The target is the glucose-specific EIIA component of the sugar phosphotransferase system (PTS) from Campylobacterota, and the sequence shown may be one domain of it. The site is a patch of strands and loops where nonpolar side chains lie among polar and acidic ones.

Target sequence: MFGFFKRKRRDVFSPVDGQLLTLESVDDEVFSQRMAGDGLAILPVGEVFTAPIDGVVTKIFSTNHAYSVKSDQDLEVMVHIGLETVALKGEGFERLAQEGDEVKAGDPIIKADLNYIKAHAKDIVTPILITDESKYEAIDKNTNVVITGDAIMEVI

Starting minibinder, 66 residues: SDEERLEEIQKELQKLFEKYGKGVTKEEVREAIRKIEELIDELSPEYKEEGERLKRVADEMYELVK

Computed backbone of the complex, before any changes:
């Protein structure tokens, strides 16, 4: 069978240093009820947000608070930096990549000022969402503390 | 052993994040960093780089906390 011999592990990697959280713990119903996709969240301490998979940057929102990367196997992952951060209208964000860029997991996409976000938006908690309806399993770890490039989800 | 020291560093980070979510002080982060530094000092040279990668998380938290 094609899948038996050709399936490669498809991991999603942490875009930033921080602590992993469940989506249901996020204080925003759009995310906690998976209305924008399924996945995890992270409470960040790093300020450079990176590509969560290898692929092409398909979207960087005009306000620079969220971005998506799509692989050549149709996996699409969105990183939504903070909660209600669209209202900052780009303040506190620096774009480090462009739509159409070919990237590897760990490549910088957006730099975000976490203290600015804490002061002017709802929260810094950052959803990491599979948006193409792929199923996944969270990777079981002894700790929920991760650094950029650690595998966090395995797409089934 | 070096593996035990690395596990202790990870446990210190986990405790620190529990406080971070509830409102951690800069002094509490500094104390955690001091414990992590002591553990790194006890690592064999070939493991110090991994210890420093883990310490980076606490250092980043320190710069954020007022």
């Amino acid at each position: 069978m094609f899948g038996f011999f050709k399936r490669k592990r498809r991991d999603v990697f942490s875009p930033v240093d921080g602590q992993l959280l469940t989506l249901e713990s996020v204080d925003d119903e759009v995310f906690s009820q998976r209305m924008a996709g399924d996945g995890l969240a992270i409470l960040p301490v790093g300020e450079v947000f990176t590509a969560p998979i290898d692929g092409v940057v398909t979207k960087i929102f005009s306000t620079n608070h969220a971005y998506s990367v799509k692989s050549d196997q149709d996996l699409e992952v969105m990183v939504h930096i903070g909660l209600e951060t669209v209202a900052l209208k780009g303040e506190g964000f620096e774009r480090l990549a462009q739509e159409g860029d070919e990237v590897k997991a760990g490549d910088p996409i957006i730099k975000a000022d976490l203290n600015y976000i804490k002061a002017h938006a709802k929260d810094i908690v950052t959803p990491i969402l599979i948006t193409d309806e792929s199923k996944y399993e969270a990777i079981d770890k002894n700790t929920n503390v991760v650094i950029t490039g650690d595998a966090i989800m395995e797409v089934i | 052993s070096d593996e035990e020291r690395l596990e202790e560093i990870q446990k210190e980070l986990q405790k620190l994040f529990e406080k971070y979510g509830k409102g951690v002080t800069k002094e509490e982060v500094r104390e955690a960093i001091r414990k992590i530094e002591e553990l790194i000092d006890e690592l064999s040279p070939e493991y110090k780089e991994e210890g420093e990668r883990l310490k980076r998380v606490a250092d980043e938290m320190y710069e954020l906390v007022k």

Every structure and binding effect described here is a computational prediction, not a measurement.

Target residues are always identified as such, and all others belong to the binder. At the start, Q10 and L13 on helix 1 touch target T143 and V145 respectively, while F17 lies against target G18, Q19 and V45. Y20 in the following loop and E60, M61 and L64 on helix 3 also meet target V45. Each step makes changes to the parent sequence, meaning the best design so far, and is compared with it.

Problem 1. How does the starting design fare with Y20R and L64F?

Solution. The variant scores far below the parent sequence. Y20 had rested on target L43 and V45 and hydrogen-bonded to the backbone of target P44, while L64 touched target V45 and E47. The new binder cannot be placed reliably. A charge beside nonpolar residues or a bulkier ring at 64 could be responsible.

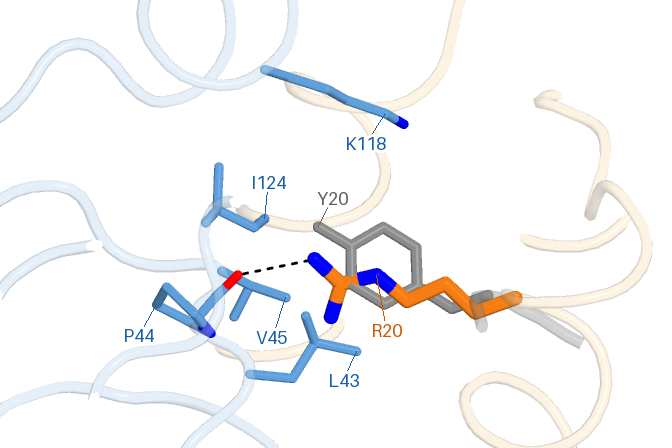
Y20R near target L43, P44 and V45, with the old side chain gray, the new one orange and target residues blue. Here and below, any dashes link polar atoms that lie close in one sampled model; the text follows the consensus of the predictions, so the two can differ.

Problem 2. What follows from Q10S and F17K, both on helix 1?

Solution. This pair scores far below the parent sequence, and no dependable complex emerges. Serine may be too short to reach target T143 as Q10 did. Lysine puts a flexible, charged chain where a flat ring covered target G18, Q19 and V45, and burying a charge is usually costly.

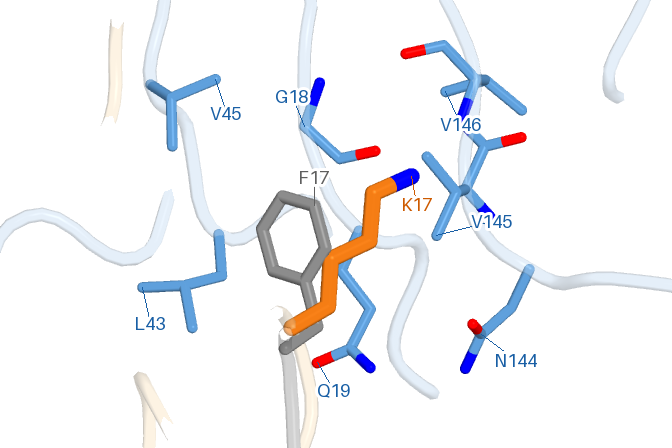
F17K, overlaid on the earlier design's pose, near target G18, Q19 and V45.

Problem 3. What is the effect of combining F17H with L64F?

Solution. The result is far below the parent sequence, with the binder's position uncertain. Histidine keeps a ring at 17, but a smaller and more polar one, which may suit target V45 poorly. L64F could also contribute to the loss.

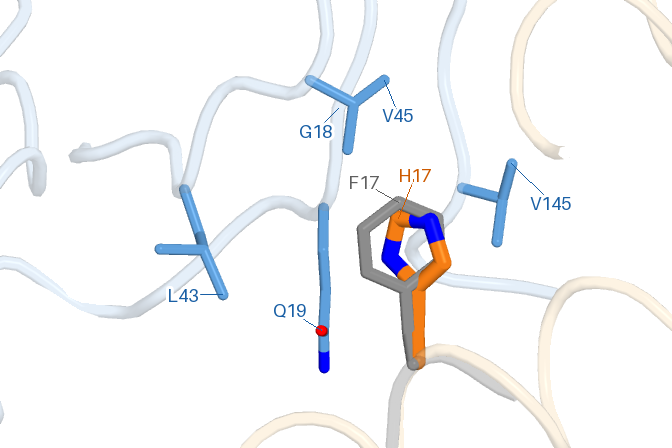
F17H beside target G18, Q19 and V45.

Problem 4. Q14Y and E60F add a ring each to helices 1 and 3. How does the design respond?

Solution. It scores far below the parent sequence. Q14 had only grazed target N144, while E60 lay against target D17 and V45. Phenylalanine removes an acid from beside another acid, but a large nonpolar ring may fit that polar spot badly. With no trustworthy placement, the cause remains open.

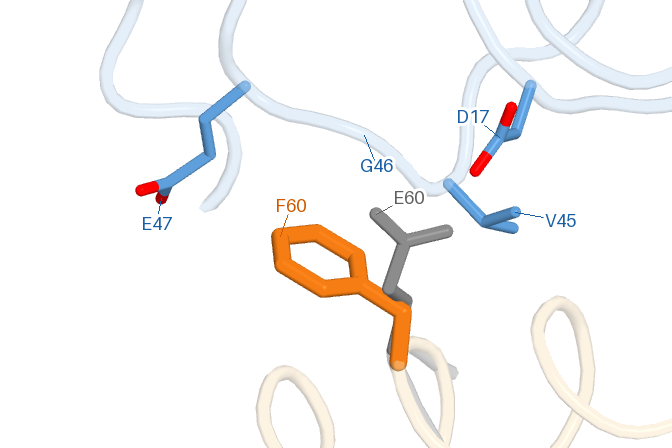
E60F with target D17, V45, G46 and E47.

Problem 5. F17Y adds a hydroxyl and E60D shortens an acid. Where does this step land?

Solution. It lands far below the parent sequence. Y17 keeps the old ring contacts, adds target V145 and hydrogen-bonds to the backbone of target Q19. D60 stops packing against target D17 yet stays near its like charge. Elsewhere, Y20 reaches target K118 and L64 loses target V45. The added contacts apparently do not offset the lost packing or the cost of accommodating a hydroxyl.

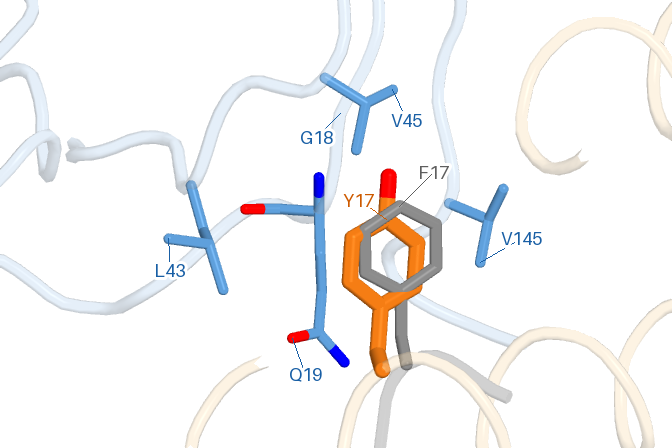
F17Y among target G18, Q19, V45 and V145.

Problem 6. How do L13M and E60Y compare with the parent sequence?

Solution. They score below it. M13 touches target V145 just as leucine did. Y60 lies along target V45, G46 and E47, hydrogen-bonding to the last. Q14 gains a hydrogen bond to target N144 and V57 meets target D17, but the salt bridge from R56 to target D17 disappears. That loss may outweigh the gains, though neither change is tested alone.

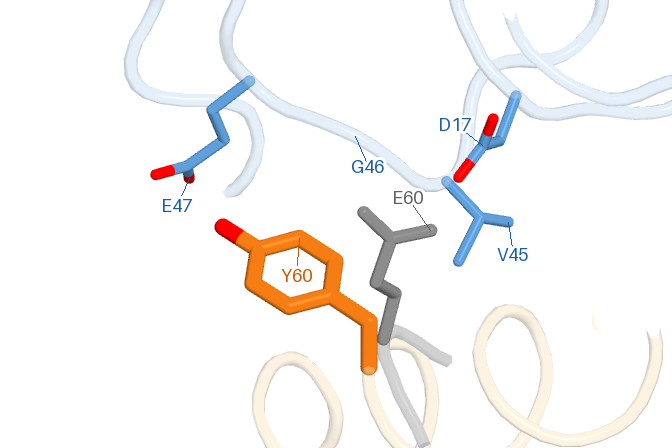
E60Y alongside target D17, V45, G46 and E47.

Problem 7. What happens with E18K on helix 1 and E63Y on helix 3?

Solution. The variant scores above the parent sequence, and both changes are carried forward. Neither position has a lasting contact with the target before or after, so the contacts do not explain the gain. Removing two acids and adding a base might ease the approach to a site bearing several acidic residues.

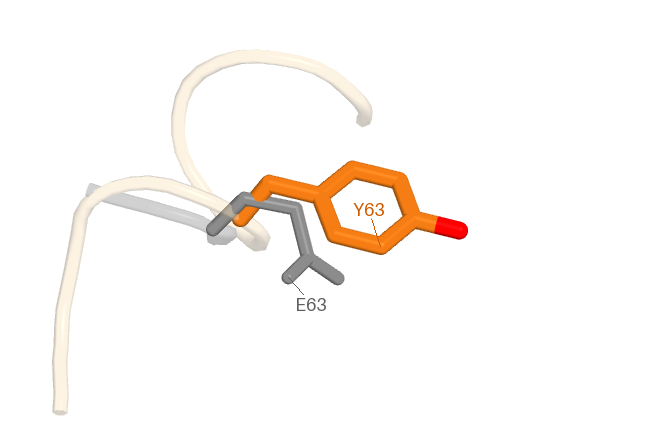
E63Y, with no target residue close enough to be drawn.

Problem 8. Q14N and F17L shrink two side chains on helix 1. What is the outcome?

Solution. This step scores far below the parent sequence. Q14 touched target T143 in the parent, whereas N14 hydrogen-bonds to target Q19. F17 spanned target G18, Q19, V45 and V145, but L17 reaches only target Q19. Although V57 gains target V45, both Y20 and M61 lose it, and Y20 also loses its bond to target P44. Leucine seems to lack the breadth this surface calls for.

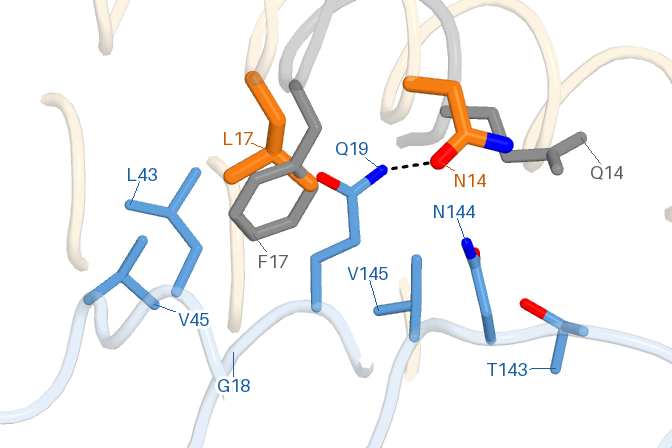
F17L and Q14N near target Q19, V45, T143 and V145.

Problem 9. What do F17Y and L64F do together?

Solution. They put the design far below the parent sequence, and its docking is unresolved. In the parent, L64 fits against target V45, E47 and L114, and its backbone hydrogen-bonds to target N115. A rigid ring might disturb that fit, but the hydroxyl added at 17 is also a candidate.

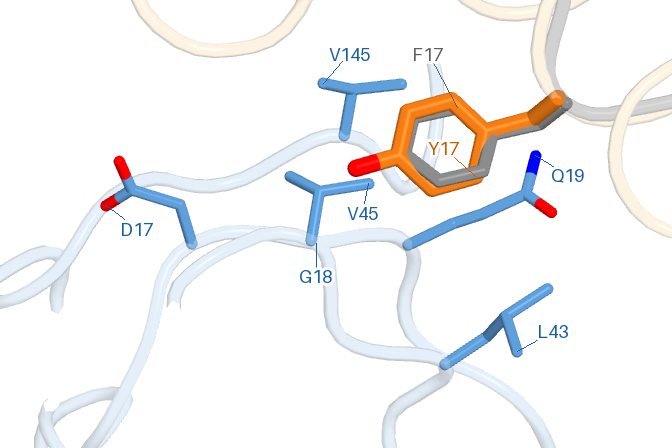
F17Y, overlaid on the earlier design's pose, beside target G18, Q19 and V45.

Problem 10. How does the binder take D41E on helix 2 and M61L on helix 3?

Solution. It scores below the parent sequence. Position 41 makes no stable target contact with either acid. L61 still touches target V45, as methionine did, but Y20 loses both target V45 and its hydrogen bond to target P44. The branched leucine may shift its neighbours where flexible methionine accommodates them.

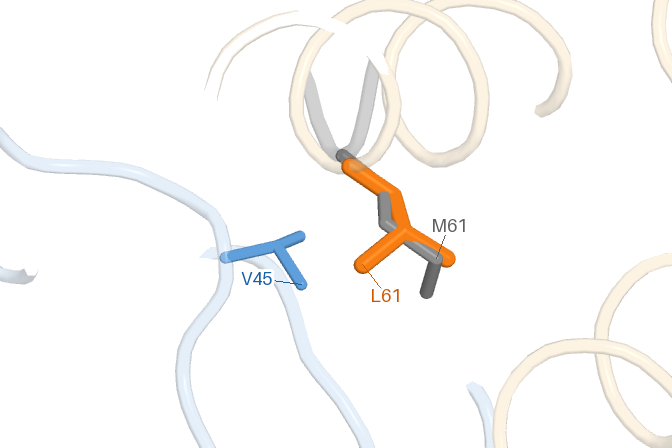
M61L next to target V45.

Problem 11. What comes of the adjacent changes D59E and E60Q?

Solution. The variant scores about level with the parent sequence, which is retained. Position 59 has no persistent target contact either way. Q60 keeps target V45 and replaces the like-charge pairing with a hydrogen bond to target D17. That looks chemically favorable, yet this combination yields no clear gain.

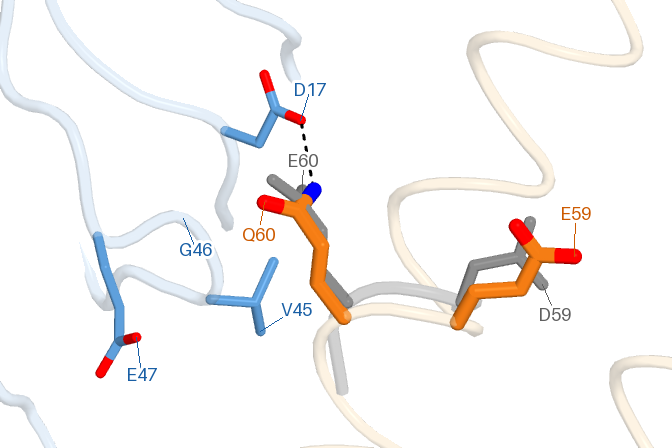
E60Q and D59E with target D17, V45, G46 and E47.

Problem 12. Suppose F17Y is paired with R53Q on helix 3. How does it score?

Solution. It scores below the parent sequence. Y17 hydrogen-bonds to the backbones of target Q19 and L43 but gives up target V45 and V145, and Y20 loses its bond to target P44. Q53 still touches target I147 but cannot keep arginine's salt bridge to target D150. Lost nonpolar contact and lost charge pairing are both plausible causes.

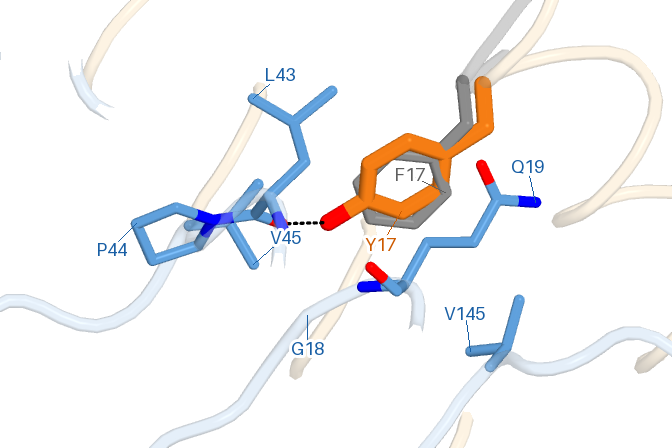
F17Y near target Q19, L43, P44 and V45.

Problem 13. What is the result of M61K with L64F, near the end of helix 3?

Solution. The design falls far below the parent sequence and has no reliable bound arrangement. M61 and L64 both helped cover target V45, so a charge at one position and extra bulk at the other may spoil that cover. L64F has again come with another change, leaving its own share unknown.

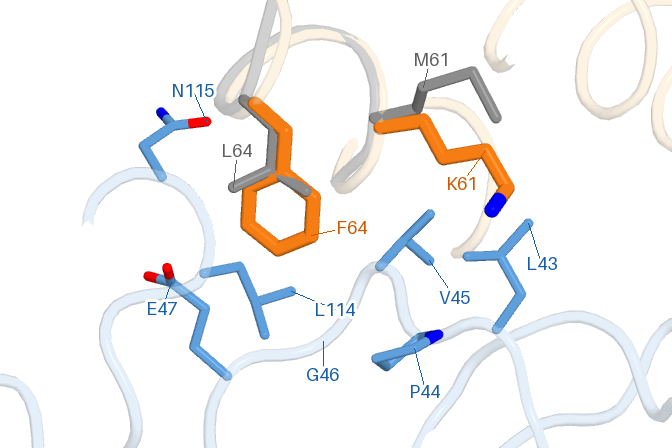
L64F and M61K, overlaid on the earlier design's pose, near target V45, E47, L114 and N115.

Problem 14. How do E50R and E60Q, both on helix 3, affect the design?

Solution. Together they score above the parent sequence, and both are kept. E50 had no regular target partner, whereas R50 lies on target I147 and forms a salt bridge with target D150. Q60 again hydrogen-bonds to target D17 while touching target V45. Q10 and R53 gain hydrogen bonds to the backbones of target V145 and T148 respectively, and V57 meets target D17.

L64 loses target E47, and R56 loses its salt bridge to target D17, so that bridge appears dispensable here. Since E60Q brought no clear gain in step 11, R50 is the likelier contributor, although D59E clouds that comparison.

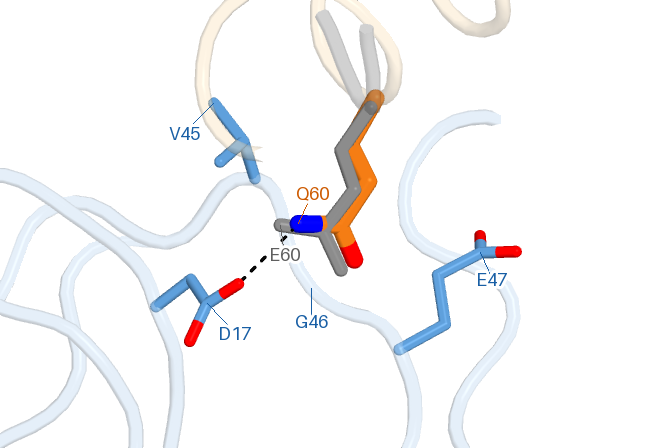
E60Q beside target D17, V45, G46 and E47.

Problem 15. Where do R50Q and Q60F leave the design?

Solution. They leave it far below the parent sequence, without a credible modelled complex. Glutamine at 50 cannot form the salt bridge to target D150, and phenylalanine's side chain cannot hydrogen-bond to target D17. Either loss could matter, and the outcome echoes step 4, which also placed phenylalanine at 60.

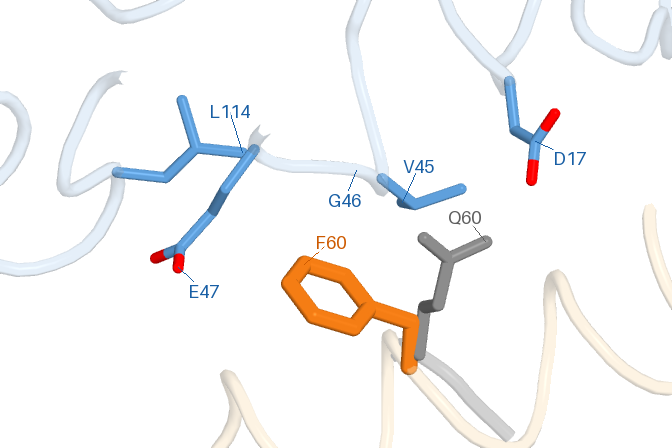
Q60F with target D17, V45, E47 and L114.

Problem 16. What happens when F17L accompanies L54N on helix 3?

Solution. The pair scores far below the parent sequence. L17 retains target Q19 and V145 but loses target G18, L43 and V45. L54 had brushed target I147, while N54 has no consistent contact. R53 and R56 gain salt bridges to target D150 and D17 respectively, and R56 reaches target I147, but R50 loses both its partners and Q10 leaves target T143. As in step 8, reduced coverage at 17 is a likely cause.

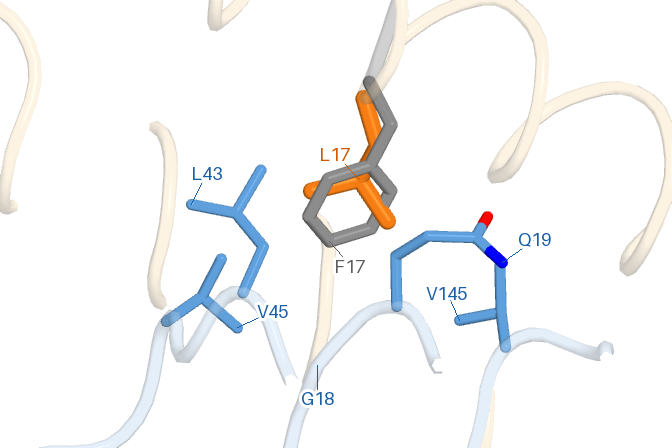
F17L among target G18, Q19, L43, V45 and V145.

Problem 17. How does the design fare with E3R on helix 1 and Y20F in the loop?

Solution. It scores above the parent sequence, and both changes are adopted. Position 3 has no sustained target contact in either form. F20 touches target L43, V45 and I124, just as Y20 did in this parent, where the earlier bond to target P44 is already absent. The contacts therefore do not explain the gain. Shedding an unpaired hydroxyl beside nonpolar residues may help, as may the more positive overall charge.

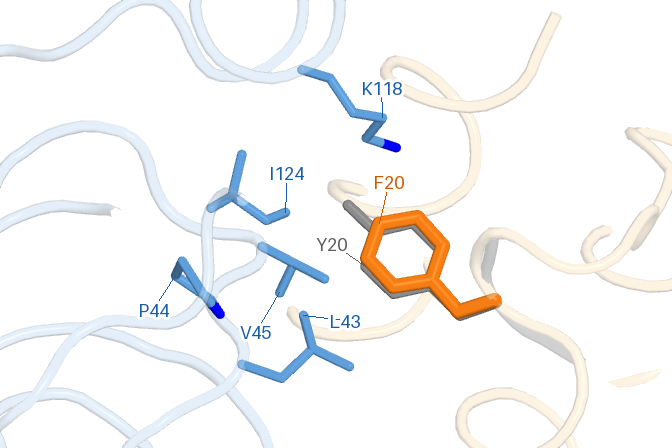
Y20F near target L43, P44, V45 and I124.

The best design overall carries E3R, E18K, Y20F, E50R, E60Q and E63Y. It scores far above the starting design, and its interface is predicted with confidence.

Final sequence: SDRERLEEIQKELQKLFKKFGKGVTKEEVREAIRKIEELIDELSPEYKERGERLKRVADQMYYLVK

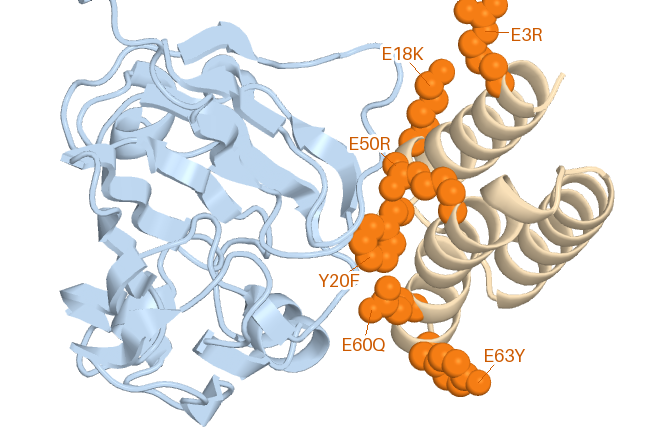
The whole final complex, with the target pale blue, the binder pale orange and side chains that differ from the start as orange spheres.

The predictions favor a nonpolar cover around target V45, built from F17, F20, V57, M61 and L64, with L13 on target V145. Phenylalanine is preferred at 17, where it spans target G18, Q19, L43, V45 and V145, and an uncharged aromatic ring suits 20. Around this centre they favor matched polar partners: arginines at 50 and 53 near target I147, T148 and D150, glutamine at 60 beside target D17, and glutamines at 10 and 14 along target N142 to V145. Every improving step also makes the binder less negative.

The predictions argue against smaller or more polar residues at 17, positive charge at 17, 20 or 61, leucine at 61, and aromatic rings at 60 or 64. Because all changes come in pairs, these preferences are inferences. Broadly, the favored designs add hydrogen bonds and salt bridges at the edges while keeping the nonpolar centre intact.